A binder for this site has to solve two chemical problems at once. The target, a DRBM domain-containing protein from Pleocyemata, presents a helix with exposed aromatic and aliphatic side chains, flanked by a strand and a terminal loop that carry charged and polar groups. Covering the greasy surface is favorable, but any polar group buried along the way gives up its water and needs a new partner.

The target sequence is: MKAESNFPFQSTEPVKVPNPAKQVPEGAASMHPVMVLHQMKPGLLYNTNQTTRDNKSFFTVTADIDGKEFSGKGTNVKKAKFFLANTAILGLYGVESTFEISA

The starting binder is a nanobody: EVQLVESGGGLVQAGGSLRLFCAASGFTVSEYNMAWLRQAPGKRREWVALITIGGNTHYADSVKDRFTISRDNAKNTVSLQMNSLKPEDTAIYFCARDFSGGYGLWGQGTQVTVSS

A model of the two together, with the target as the first chain:
């Protein structure tokens, strides 16, 4: 019973200093993660795949960024892409997103 | 039914080590980005470690080189090895799937207390 409703993630703690080679946008934590990722990597290519398990369809979006593969999975492509970008900006740039999308 | 159950917490002296485990049911851990987060009393929940679907690992600066996230796909678990523990590591530790904003699946957490 303790799924998504008990995850009050709000962070105002500063992320680590942005990468000197390319600066993270000011206010990145409150921006849509896909927008942050696109600003850092213009023209990034995504691959989308659909899988079915237990009669349910899921979408997986993948991207290779700086030689590292990032992926996201969701019930639609938009959510899968969101989770990919959220994970990527955290791992690559230290951005802990507070952006919320609707369920 | 999807669940995450954390275990392995306890009381440990500063400088000590502890290994946390996260057992997942209802989904396969290798198909999701998985993370450990922690929440100290009176503080906001903060990210600690991340393992991506592809197996790459990332850490918060405060725990880098002391903590190691890993997963065991055969047992469908994620673990966090915590070395050189400090009193500021005292917190409830949560295992999470797809954490972010208003989204995320996580368990009830396991308490880690580091005494000086």
């Amino acid at each position: 019973m303790k799924a998504e409703s008990n995850f009050p993630f709000q962070s105002t703690e500063p992320v680590k200093v942005p990468n000197p080679a390319k600066q993270v946008p000011e206010g990145a934590a409150s921006m849509h993660p896909v927008m942050v990722l696109h600003q850092m990597k213009p023209g990034l290519l995504y691959n989308t795949n659909q899988t079915t398990r237990d009669n349910k369809s899921f979408f997986t979006v993948t991207a290779d960024i700086d030689g590292k593969e990032f992926s996201g999975k969701g019930t639609n492509v938009k959510k899968a892409k969101f989770f990919l970008a959220n994970t990527a900006i955290l791992g690559l740039y230290g951005v802990e997103s507070t952006f919320e999308i609707s369920a | 039914e999807v669940q995450l159950v954390e275990s392995g917490g306890g009381l440990v002296q500063a400088g000590g080590s502890l290994r946390l485990f996260c057992a997942a049911s209802g989904f396969t851990v290798s198909e999701y980005n998985m993370a450990w987060l922690r929440q100290a009393p009176g503080k906001r929940r903060e990210w600690v470690a991340l393992i991506t679907i592809g197996g790459n690992t990332h850490y918060a600066d405060s725990v880098k080189d002391r903590f190691t996230i890993s997963r065991d796909n055969a047992k469908n678990t994620v673990s966090l090895q915590m070395n050189s523990l400090k009193p500021e590591d005292t917190a409830i530790y949560f295992c999470a799937r797809d954490f972010s904003g208003g989204y995320g699946l996580w368990g009830q957490g396991t308490q880690v207390t580091v005494s000086s």

Residues are numbered sequentially along each chain, not by an antibody scheme. All structures here come from a model and all binding effects are predicted from them, so nothing is measured. Each mutant is built on the best design so far, called the reference, and compared with it.

In the starting model, the nanobody's CDR1 meets the target's strand at S71 and K73 and its helix at T87. CDR2 spans the strand and helix, while CDR3 lies along the helix and reaches the terminal loop.

## Mutant 1: Y103V

The predicted grip of the Y103V variant on the target tightens. In CDR3, the tyrosine rests against the target's F83 and I101. Valine keeps both contacts and adds the target's A103. Binder G101 also gains a backbone hydrogen bond with target I101, while binder F99 loses one to target N86. A compact nonpolar side chain may let the terminal loop settle closer. This mutant becomes the reference.

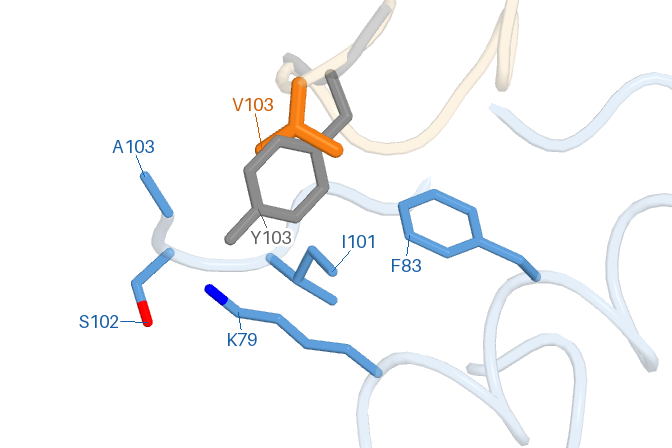
Y103V near target F83, I101 and A103, with the old side chain in gray, the new one in orange and target residues in blue. Throughout, dashed lines are the polar contacts of just the one model drawn; the description keeps to bonds found in a majority of the models.

## Mutant 2: I53R, F99L, S100I

Following I53R, F99L and S100I, the binder is expected to bind much less tightly. In the reference, I53 of CDR2 touches target S71. In CDR3, F99 lies against target L90, and S100 hydrogen-bonds to target N86 and the backbone of S97. Isoleucine has no hydroxyl for those bonds, but the model cannot place this mutant reliably, and the three edits cannot be separated. None is kept.

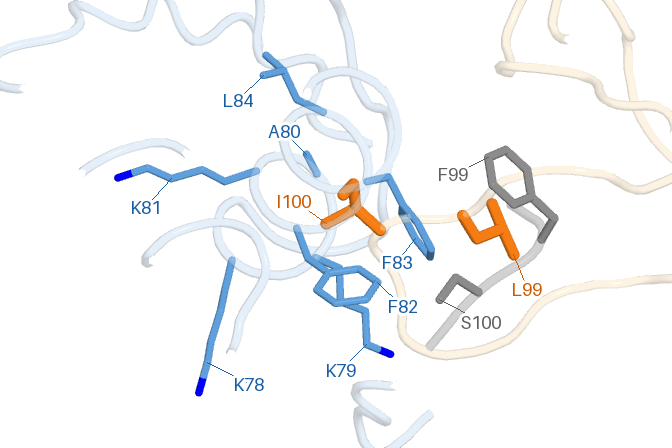
S100I and F99L, laid onto the reference pose, near target K78 through L84.

## Mutant 3: E31D, I53Q

Consider E31D with I53Q, which together worsen predicted binding. E31 in CDR1 forms a salt bridge with target K73, and aspartate, one carbon shorter, only grazes that lysine. Q53 keeps the contact with target S71 and adds a hydrogen bond to it. Elsewhere, binder W47 loses its packing against target E96, and binder G101 loses a backbone bond to the target's F99. The new hydrogen bond apparently does not repay these losses, and both edits are dropped.

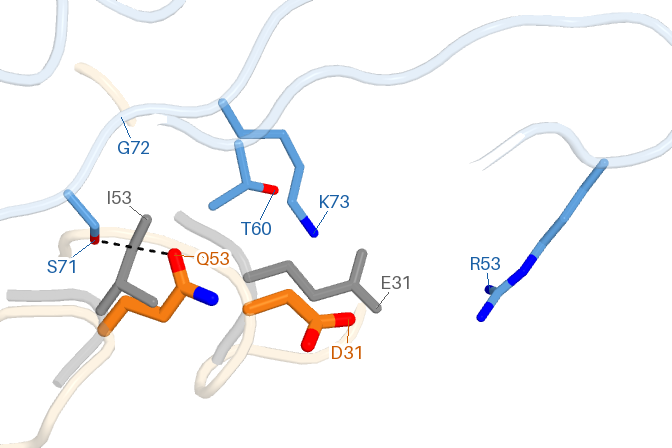
I53Q and E31D beside target S71, G72 and K73.

## Mutant 4: G101R

The modelled grip of the G101R variant neither tightens nor loosens appreciably. The CDR3 glycine makes backbone hydrogen bonds with the target's F99 and I101. Arginine instead bonds to the backbone of target F7 and lies against F7, T98 and E100. The pose shifts, with binder F99 regaining its bond to target N86 and binder S100 meeting target F82. One set of contacts seems to be traded for another of similar worth, so the reference stands.

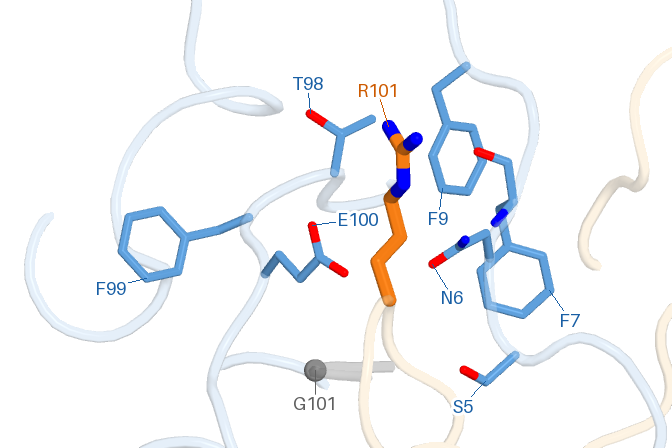
G101R near target F7, T98 and E100, with the old binder laid onto the new pose.

## Mutant 5: N56R, G102K

Following N56R and G102K, the binder is predicted to bind more tightly. N56 in CDR2 only brushes target E69, whereas the longer arginine lies against K68. G102 in CDR3 is at the fringe of the target's F99 and E100, and K102 makes a backbone hydrogen bond to E100. Binder F99 gains contact with target T87 and binder S100 with F82, although G101 loses its backbone bonds to the terminal loop.

Both new side chains are positive and near glutamates, which may help, but neither forms a salt bridge and neither can be credited alone. Both are carried into the new reference.

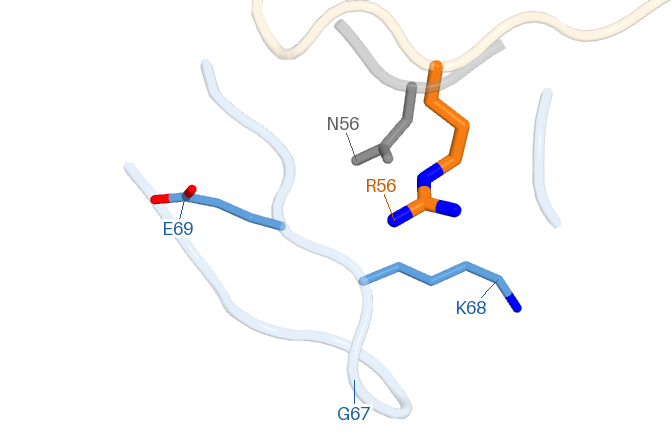
N56R beside target K68 and E69.

## Mutant 6: F99L

Consider F99L, which greatly worsens predicted binding. The binder's phenylalanine covers N86, T87 and L90 on the target helix, while leucine reaches only L90. Binder H58 also loses its hydrogen bond to the backbone of target G91. Since leucine is nonpolar too, the position probably needs the breadth and shape of the ring. This edit alone could account for mutant 2, and it is discarded.

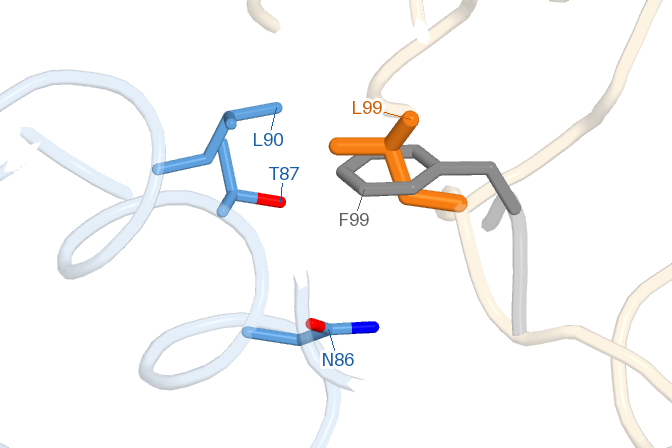
F99L against target N86, T87 and L90.

## Mutant 7: Y32R, F99L, G101P

The computed grip of the variant with Y32R, F99L and G101P loosens sharply. Y32 in CDR1 lies against target K73, and arginine makes only glancing contact there, perhaps because like charges repel. L99 touches target L90 and makes a backbone bond to N86, but no longer covers T87. P101 loses the glycine's faint contact with target E100. Because F99L is so costly by itself, this result says little about the other two edits. The reference is unchanged.

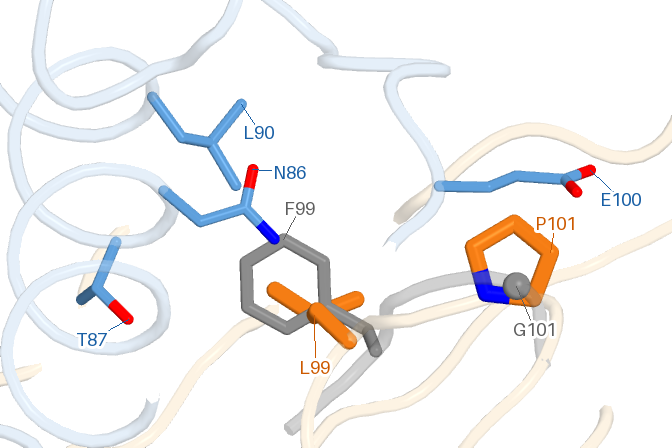
F99L and G101P with target N86, T87, L90 and E100.

## Mutant 8: R56H, D98I

Following R56H and D98I, the binder is expected to hold the target far less tightly. In the reference, R56 lies along target K68, and D98 in CDR3 sits against target F83. Histidine shortens the reach of the first position, and isoleucine removes the charge of the second. No trustworthy pose emerges to show which matters, and neither edit is kept.

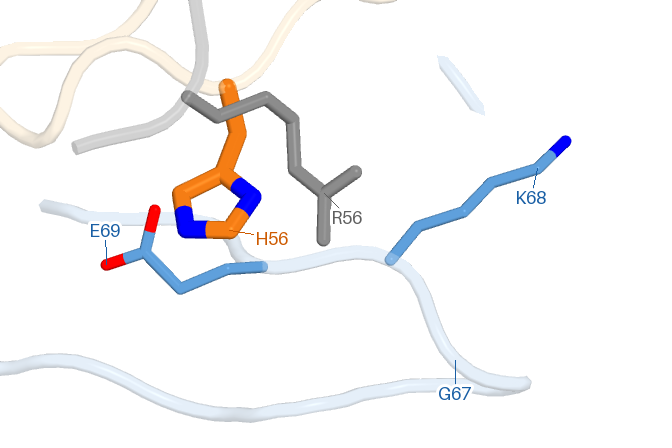
R56H near target K68 and E69.

## Mutant 9: N33D, G101A, V103D

Consider N33D, G101A and V103D, a combination that severely worsens predicted binding. N33 in CDR1 links the target's strand and helix, hydrogen-bonding to the S71 backbone and to T87. Aspartate has nearly the same shape but lacks the amide's donor group. V103D puts a charge against the target's nonpolar F83 and I101, while G101A changes a residue that hardly meets the target. The mutant's placement is uncertain, so these remain possible causes, and all three edits are dropped.

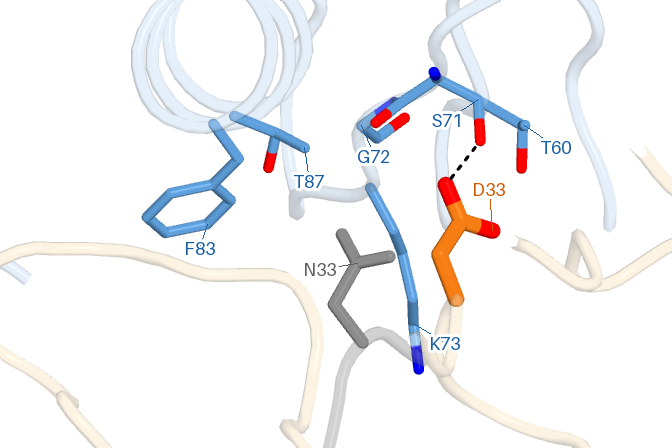
N33D near target S71, K73, F83 and T87.

## Mutant 10: N33D, R56T, V103D

The predicted grip of the variant with N33D, R56T and V103D is far looser. Threonine replaces the arginine that reaches target K68, and again there is no dependable pose to inspect. The two aspartates are shared with mutant 9, which casts suspicion on them: each would bring a carboxylate to a site where it is probably costly to strip of water. Neither is tested alone, and the reference stays.

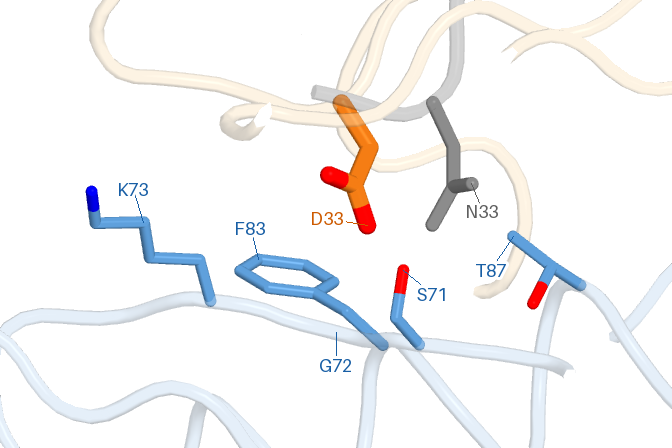
N33D with the target's S71 to K73, F83 and T87.

## Mutant 11: G101P

Following G101P, the binder is predicted to bind about as tightly as the reference. Proline turns the glycine's marginal contact with target E100 into real packing, while binder F99 loses contact with target T87. This part of CDR3 seems to tolerate a rigid residue, making G101P an unlikely culprit in mutant 7. It is not carried forward.

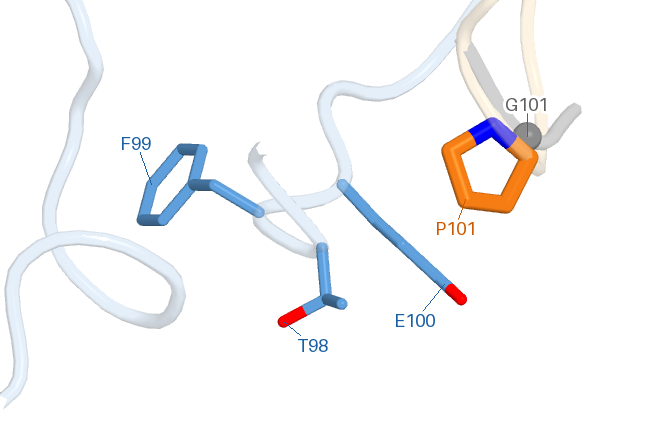
G101P beside target T98, F99 and E100.

## Mutant 12: I53V

Consider I53V, which leaves predicted binding essentially alone. Both side chains rest against target S71, so the extra carbon of isoleucine appears to contribute little. The reference keeps I53.

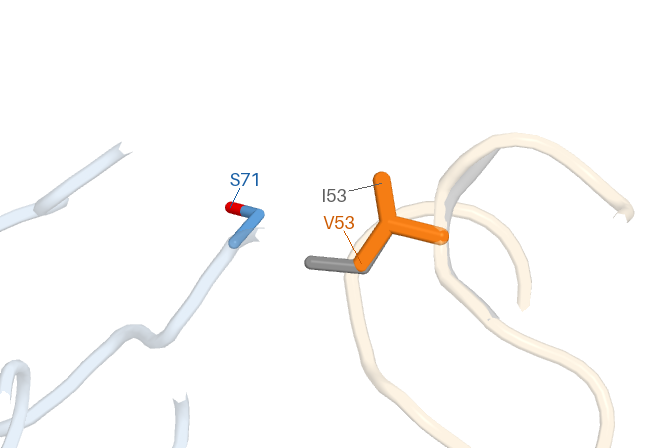
I53V next to target S71, with the old binder laid onto the new pose.

## Mutant 13: D98F

The modelled grip of the D98F variant loosens drastically. D98 sits against target F83, so an aromatic partner might look attractive, yet the model finds no convincing way to seat this mutant. The contacts do not explain why. The ring may be too large, or the aspartate may help shape CDR3, which would also fit the result with D98I. The edit is discarded.

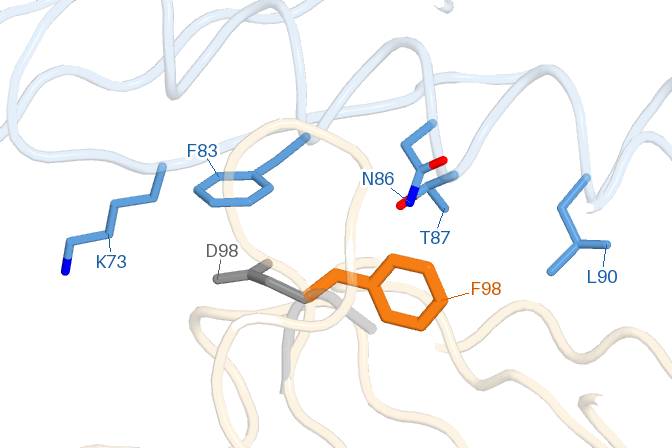
D98F, laid onto the reference pose, near target K73, F83, N86 and T87.

## Mutant 14: L50F, F99N

Following L50F and F99N, the binder is expected to bind much more weakly. L50 in CDR2 touches target T87 and L90, the same stretch of helix that binder F99 covers. The mutant's pose is unresolved. Given mutant 6, replacing the ring at 99 with a small polar amide is the likelier cause, though L50F is not isolated. Neither edit is kept.

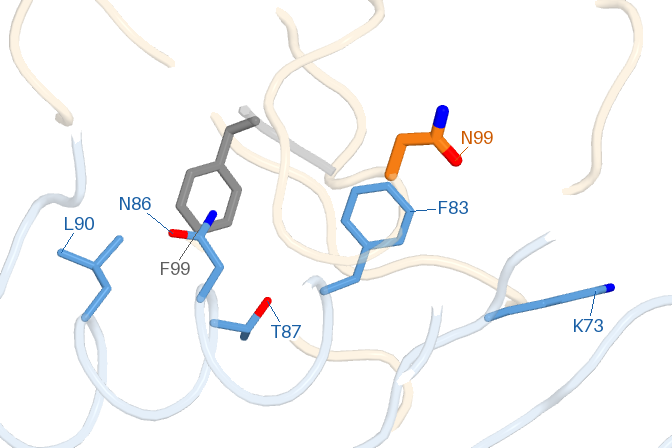
F99N, laid onto the reference pose, near target N86, T87 and L90.

## Mutant 15: R56N, D98M, F99Q

Consider R56N, D98M and F99Q, which together make predicted binding far worse. R56N restores the starting residue near target K68. The other edits replace the aspartate against target F83 and the ring over N86, T87 and L90. No reliable pose is available, but single edits have already shown both CDR3 positions to be sensitive. The reference holds.

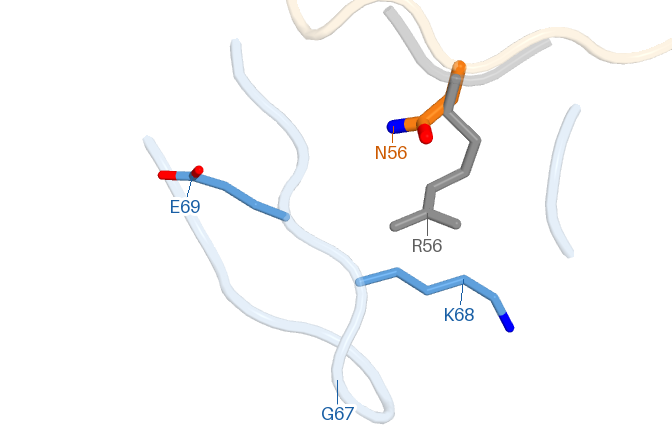
R56N, laid onto the reference pose, near target K68 and E69.

## Mutant 16: R56K, G101A

The computed grip of the variant with R56K and G101A stays about the same. K56 lies against target E69 instead of K68, and A101 exchanges a faint contact with target E100 for a backbone bond with S97.

The pose shifts. In the binder's framework, R45 gains a salt bridge with target E96, and W47 gives up its bond to E96 but bonds to the L90 backbone and touches G91. In CDR1, E31 and Y32 both lose target K73. The gains and losses seem to cancel, and the edits are not adopted.

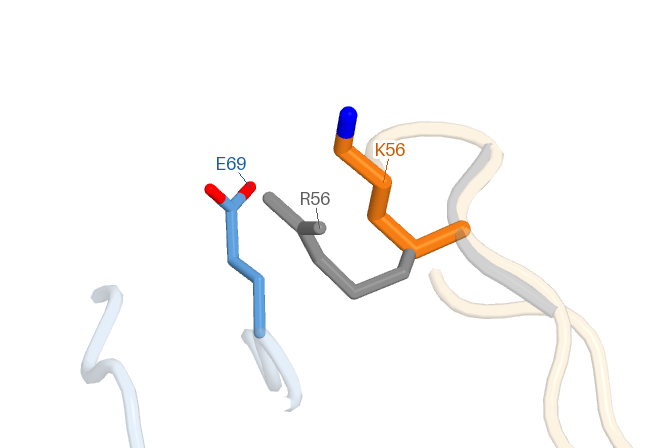
R56K beside target E69, with the old binder laid onto the new pose.

## Mutant 17: L50F, T52V, I53P

Following L50F, T52V and I53P, the binder is predicted to bind more tightly. F50 keeps the leucine's contacts with target T87 and L90 and extends to G91, where the lack of a side chain leaves room for a ring. V52 gives up the threonine's contact with target F70 and only skims E69 and T87, while P53 keeps just a light touch on S71.

Binder R56 now reaches target F70 and hydrogen-bonds to the E69 backbone, although H58 loses its bond to target G91 and binder F99 loses contact with T87. CDR2 appears to settle into a better overall fit, but no single edit can be credited. All three are kept, and their success points to F99N as the main problem in mutant 14.

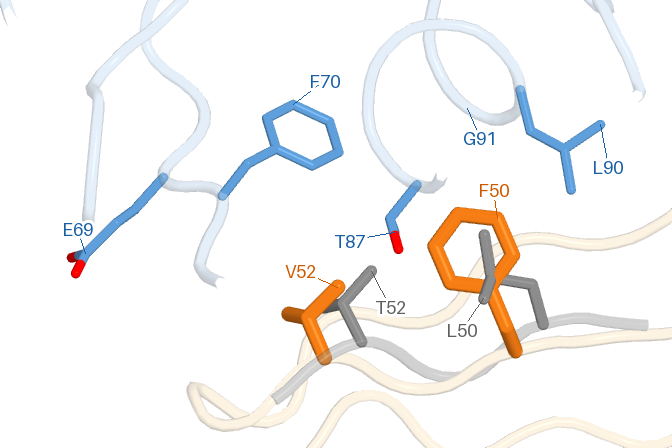
L50F and T52V among target E69, F70, T87, L90 and G91.

## What the target asks of a binder

Mutant 17 is the best design overall. It carries L50F, T52V, I53P, N56R, G102K and Y103V, has a confidently modelled interface, and is predicted to bind far better than the starting nanobody.

Its sequence is: EVQLVESGGGLVQAGGSLRLFCAASGFTVSEYNMAWLRQAPGKRREWVAFIVPGGRTHYADSVKDRFTISRDNAKNTVSLQMNSLKPEDTAIYFCARDFSGKVGLWGQGTQVTVSS

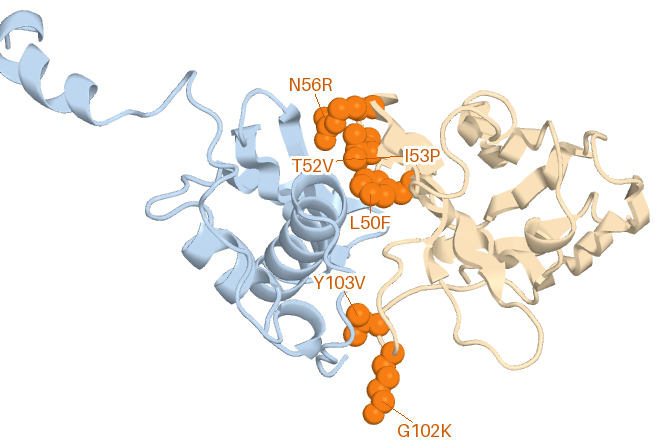
The final complex, with the target in pale blue, the binder in pale orange and the side chains that differ from the start as orange spheres.

The predictions favor broad nonpolar cover on the target helix. Binder F99, F50 and W47 gather around target L90, with H58 against G91, and the clearest requirement is the phenylalanine at 99. At target F83, they favor keeping aspartate at binder position 98 and placing a compact valine at 103, which also meets target I101.

Around this core, the favored design has a neutral amide at 33 to link target S71 and T87, and E31 and Y32 against target K73, although a shifted pose can do without those lysine contacts. Long basic side chains are accommodated at 56, along the target strand, and at 102, beside target E100, though they improve the prediction only as a pair. Position 101 is permissive, and 53 accepts isoleucine, valine or, with its neighboring edits, proline.

The predictions argue against smaller or polar replacements for binder F99, larger nonpolar replacements for D98, and aspartates introduced together at 33 and 103.